# Designing a minibinder for a Cephalotus follicularis RVT_3 domain-containing protein

The target was the RVT_3 domain-containing protein from Cephalotus follicularis.

Target sequence: METIRLWVILVSGSGAGLVLTSPDGWTLEYALRFGFKTTNNEAEWEALIAGLTITKHLEVQKVEASSDSQLVVGMVSGEYKAREYNMATYLAHVQNLKSAFVTPQIGKGMSHRTILQKT

Starting binder: QNYVPYEIYARLTMPDEKGRIVTLPVEMPAIGKDSPENREKHREAGLKVALILLDKSLSIKEKKEKLKKLYEEWKKSLN

Structure prediction before any mutation:
Amino acid sequence: METIRLWVILVSGSGAGLVLTSPDGWTLEYALRFGFKTTNNEAEWEALIAGLTITKHLEVQKVEASSDSQLVVGMVSGEYKAREYNMATYLAHVQNLKSAFVTPQIGKGMSHRTILQKT
Amino acid sequence: QNYVPYEIYARLTMPDEKGRIVTLPVEMPAIGKDSPENREKHREAGLKVALILLDKSLSIKEKKEKLKKLYEEWKKSLN
């Protein structure tokens, strides 16, 4: 079973990115750099959405997603509530993408998370 | 007026048949007016870039050709 690992990382003060790796040796780096008015939270949400969207379209059997963002991970897990409209919109998009996978769990730090997509 | 709020940089790194590392960088600059429509066009183009890069059926030459066409089409689609 092929496993794609997704890492969401903060690139700079106004940017975030993702790294997708596969066991057959390729790496995709995909970075978003936002303008001065963008918050780190928005960048991290956009990177997570991009990574989940790409992996959904790859139709892989197993995806392990990791994020260092405690806020994003906590909101996705249900530990924190989305109090702002834009955060609720981002969370809704991520939850929709997750529904294409078998019951994933998202933890904090570098803990393994498995998002299994079946199409 | 604000510009589209983000640039996208994508880079595929992979071994070739001799085990040498090959990279394919792509940049999508922050151009176009900041609007919900242009943000979505940017996201859609970025997704297409990633999928072309990851398509194992395409040679490196074919990837470059498709990326060039995609970039020109995306740029024309912005308001």

All structures and binding effects here were computed, not measured, and may be mistaken.

## The paired strand and the helix over target Y30

The first design made E7R and I8V in the binder's first strand, where E7 paired backbones with target R33 and I8 lay against target Y30 and L32. Predicted binding came out about equal to the starting baseline, which was kept. R7 preserved the pairing, while the shorter V8 reached only Y30.

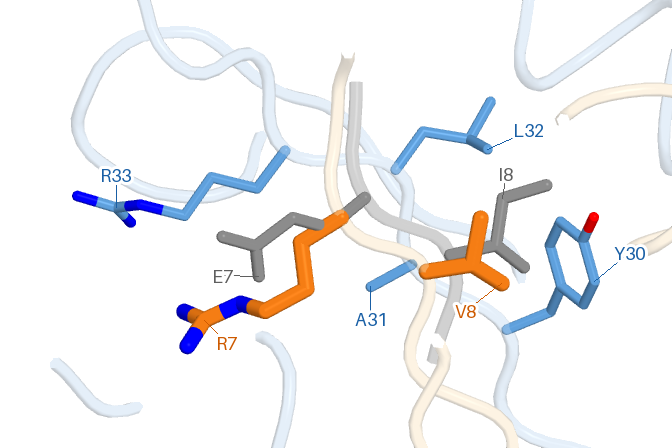
E7R and I8V by target Y30, L32 and R33, with old side chains gray, new ones orange and target residues blue. The close-ups each come from a single predicted structure, whose polar contacts are dashed; the text counts only contacts that most of the models share.

Next came Y6K and G46Y. Binder Y6 had rested on target L32 and F34, and G46, in the first helix, only grazed target Y30. With both substitutions, the binder was predicted to bind better and became the baseline. K6 hydrogen-bonded to the target F34 backbone, and Y46 contacted target Y30, L32 and A50. Either could have been responsible.

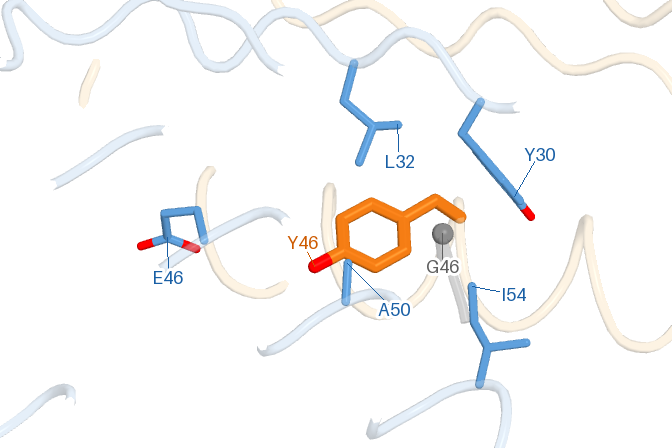
G46Y near target Y30, L32 and A50.

Y46G then removed the ring lying on target Y30, L32 and A50. It was predicted to enhance affinity and was carried forward, leaving Y6K as the only change from the start. Glycine kept the backbone hydrogen bond to Y30. The earlier gain therefore seemed to belong to lysine, with the tyrosine perhaps crowding the helix against the target.

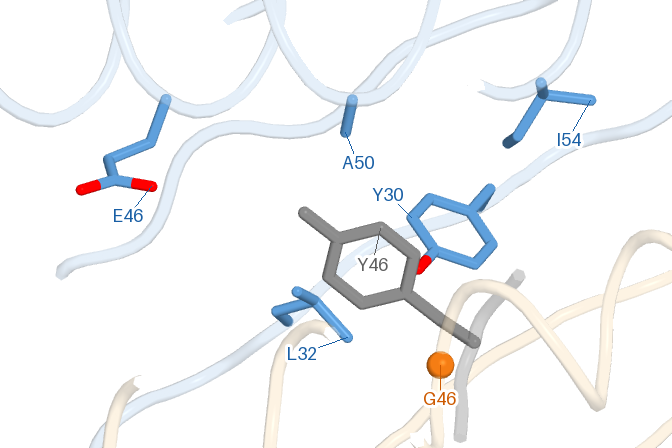
Y46G near target Y30, L32 and A50.

## Around target W26 and L28

L12S replaced a binder leucine that leaned on target W26. Against the baseline, modelled binding was far weaker. Serine hydrogen-bonded to the target T27 backbone, but both it and binder L54 lost touch with W26. A polar bond apparently could not replace hydrophobic cover of the tryptophan.

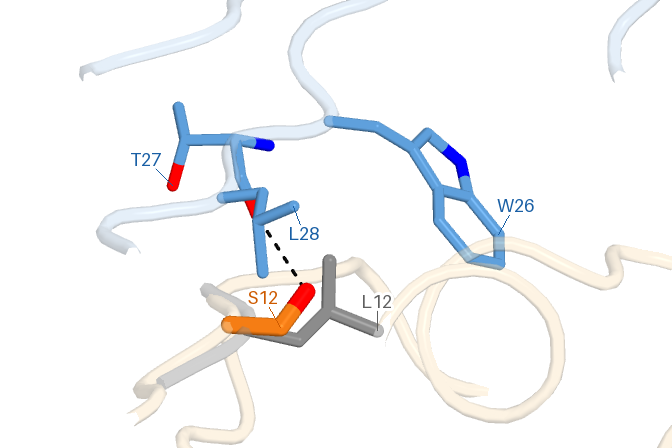
L12S beside target W26, T27 and L28.

R39K and L54V changed the binder helix, where R39 touched target F34 and F36, and L54 touched target W26 and L58. Predicted binding came out weaker than the baseline's. Both positions kept those partners, with K39 adding a salt bridge to target E46 and V54 reaching target L28. However, binder H42 and R43 came off F34, which may have outweighed the additions.

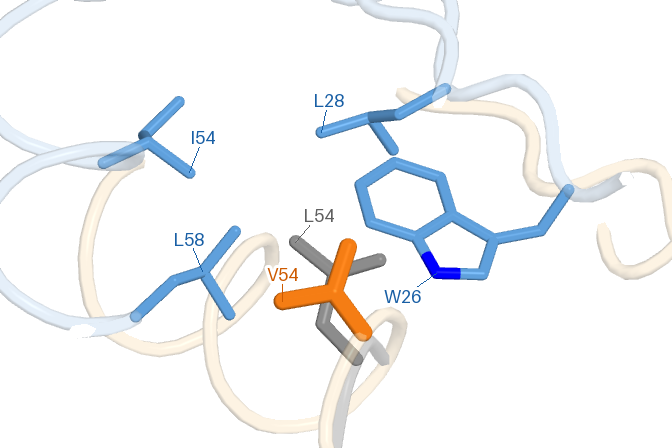
L54V among target W26, L28 and L58.

Y9I and L12W followed. Binder Y9 met target A31 through both backbone and packing, while L12 sat on target W26. The pair was predicted to make the binder bind far worse. I9 kept only the backbone bond, and W12 scarcely brushed W26. Lost packing at either position could have explained this.

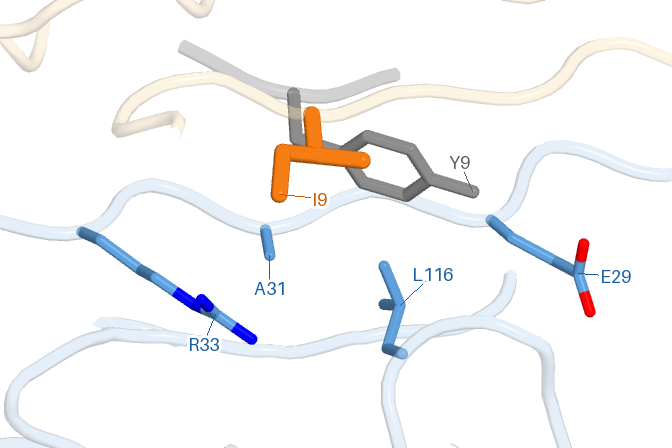
Y9I near target E29, A31 and R33.

## The helix face at target Y30 and I54

M14Q and G46E altered a binder methionine lying on target W26 and the glycine bonded to target Y30. The predictions classed this design as affinity-reducing. Q14 still touched W26, and the glutamate pressed against target Y30 and L32. Both put polar groups on largely nonpolar surfaces, probably at a cost in shedding water.

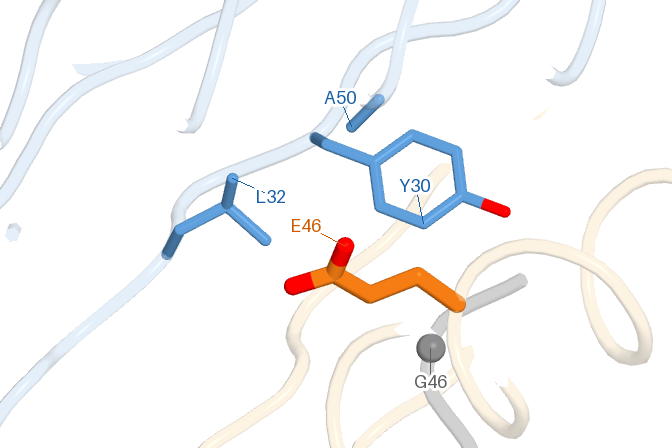
G46E facing target Y30, L32 and A50.

A50V enlarged a binder alanine nestled against target Y30 and I54, and K64R changed a second-helix residue without lasting target contact. Compared with the baseline, predicted binding was far weaker. V50 additionally reached target L28 and R64 stayed uninvolved, but binder I8 lost target L32. The branched valine, possibly too bulky here, was the likelier cause, though it was not tested alone.

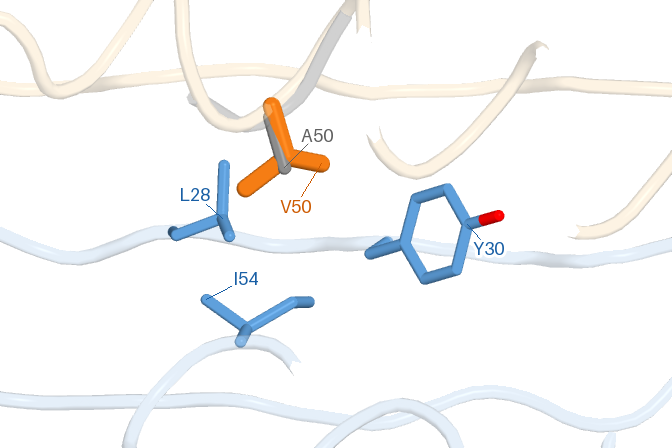
A50V against target L28, Y30 and I54.

L47N replaced a binder leucine that covered target T53 and I54 and bonded through its backbone to target Y30. Computed binding came out about level with the baseline, which stayed. Asparagine retained only the hydrogen bond, suggesting that the leucine's packing contributed little.

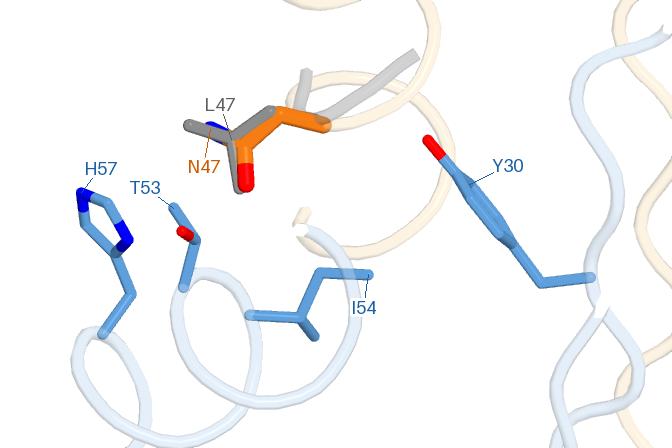
L47N near target Y30, T53 and I54.

## Along the strand from target R33 to W26

V4L and L12F changed binder residues resting on target G35 and W26, respectively. With both, the binder was expected to bind far worse. F12 contacted target W26, T27 and L28, but the binder shifted: L4 moved to target E29 and A31, and E7 lost its backbone bond to target R33. The larger side chains may not have fitted the original strand alignment.

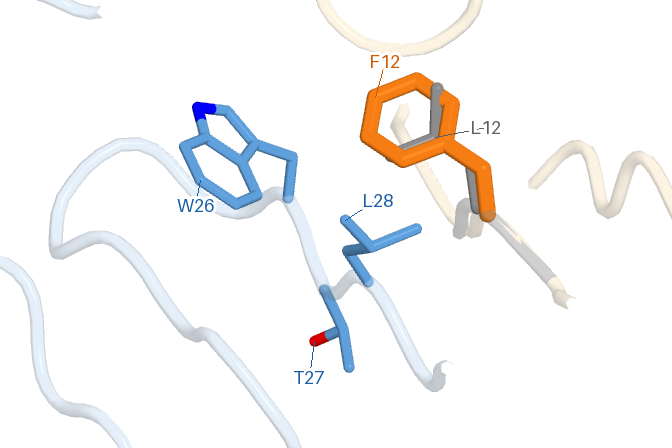
L12F beside target W26, T27 and L28.

E7L removed a binder glutamate that held target R33 through a backbone bond and, in this baseline, a salt bridge. It was predicted to reduce affinity sharply. Leucine kept the backbone bond, but the salt bridge vanished and binder H42 and R43 left target F34. Lost charge pairing was an incomplete explanation, since E7R had been tolerated alongside I8V in the starting binder. The site may simply have preferred a polar residue.

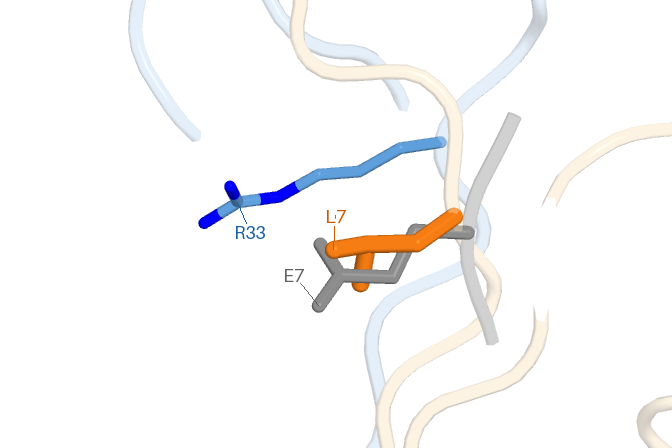
E7L opposite target R33.

L12V shortened the binder leucine on target W26. Relative to the baseline, computed binding was far weaker. Valine missed W26 and only skimmed target T27 and L28, so hydrophobicity without reach was apparently insufficient.

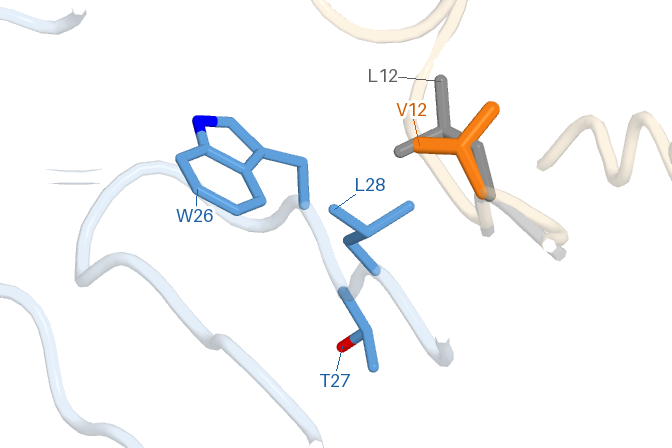
L12V beside target W26, T27 and L28.

## The helix and the strand's ends

R43N and G46L came together. Binder R43 had touched target F34 and formed a salt bridge with target E46, while binder G46 bonded to target Y30. Predicted binding came out far below the baseline. N43 made no lasting contact. L46 met target Y30, L32, A50 and I54, but binder I8, H42 and L47 each lost packing. Crowding and the missing salt bridge were both plausible causes.

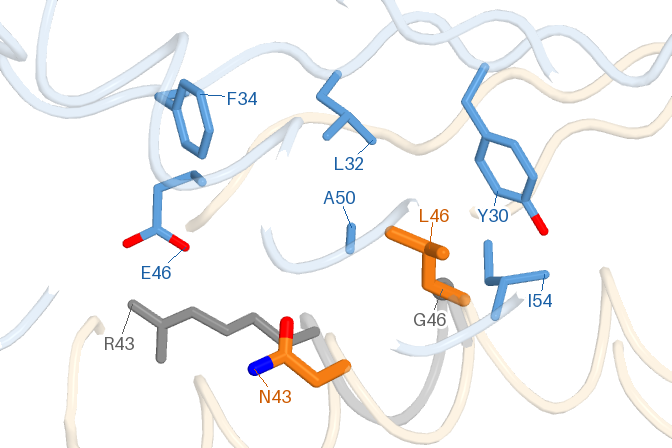
G46L and R43N near target Y30, L32, F34 and E46.

P15D and P29E replaced binder prolines, P15 touching target G25 and P29, in the second strand, making no steady target contact. The binder was predicted to bind better with both, and this became the baseline. Neither new residue engaged the target consistently, so contacts did not explain the gain. Proline often suits strands poorly, and removing it may have eased the fold.

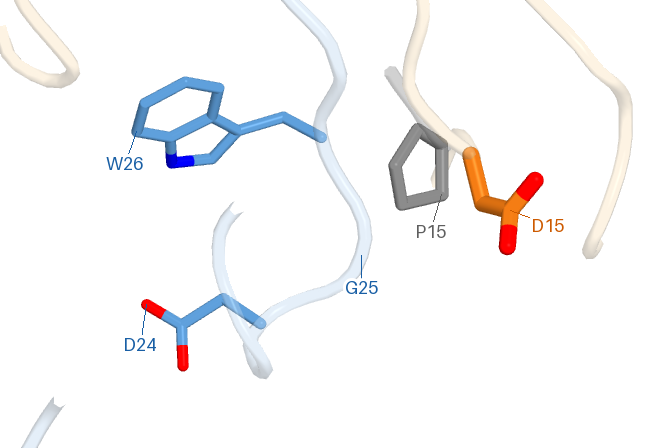
P15D near target D24, G25 and W26.

K6Y and G46W changed the binder lysine that lightly brushed target R33 and F34, and the glycine bonded to target Y30. This design was predicted to be strongly affinity-reducing. Y6 found target F36, and W46 lay on target Y30, L32 and A50, while binder L47 lost its backbone bond to Y30. Bulk may again have disturbed the helix, although the helpful lysine was also gone.

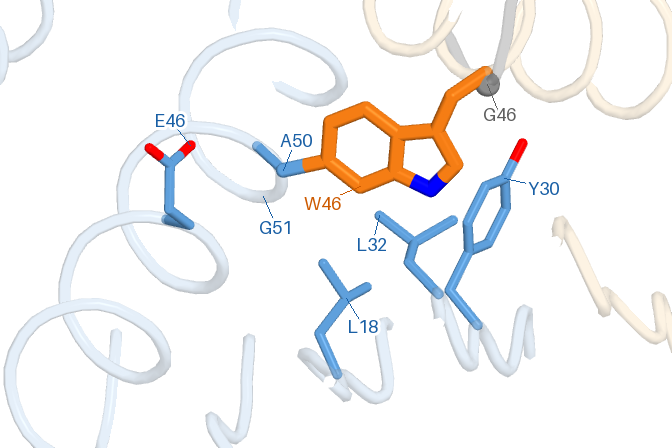
G46W near target Y30, L32 and A50.

L12Y and L51F replaced binder leucines on target W26 and H57, respectively. Modelled binding was roughly equivalent to the baseline, and neither substitution was kept. Y12 stayed on W26 and F51 added target I54, perhaps offsetting the loss of binder M14's contact with W26 and binder G46's bond to target Y30. An aromatic residue at position 12 could thus be accommodated in this combination.

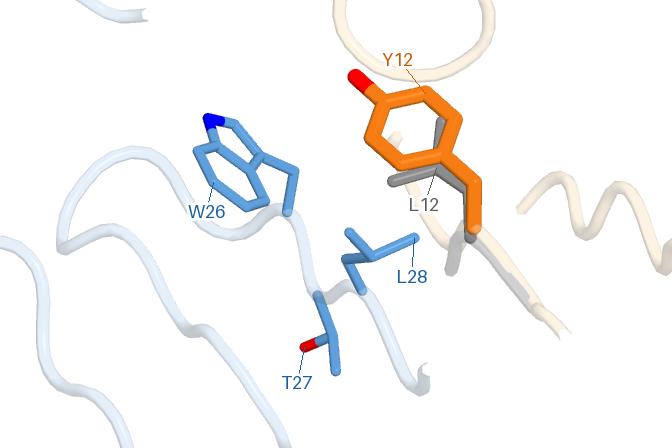
L12Y beside target W26, T27 and L28.

## The whole interface

The best design carried Y6K, P15D and P29E. It was predicted to bind far better than the start, with a confidently modelled interface.

Final binder: QNYVPKEIYARLTMDDEKGRIVTLPVEMEAIGKDSPENREKHREAGLKVALILLDKSLSIKEKKEKLKKLYEEWKKSLN

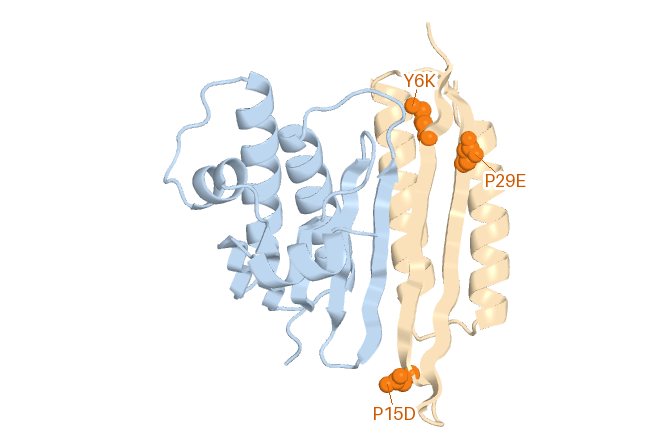
The final complex, with the target pale blue, the binder pale orange and side chains differing from the start as orange spheres.

The predictions favored a binder strand pairing through positions 7, 9, 11 and 13 with target R33, A31, E29 and T27, with polar glutamate over leucine at 7. They also favored hydrophobic cover of target W26 by binder L12, M14 and L54. Shorter residues at 12 were costly, and aromatics, tried only in pairs, were neutral at best.

On the binder helix, the predictions favored small residues facing target Y30, namely G46 and probably A50, along with R43 opposite target E46, while position 47 tolerated asparagine. They preferred lysine to tyrosine at binder position 6, and acidic residues to proline at 15 and 29 taken together. The main things to avoid were uncovering W26 and adding bulk against Y30, even where that bulk made new contacts.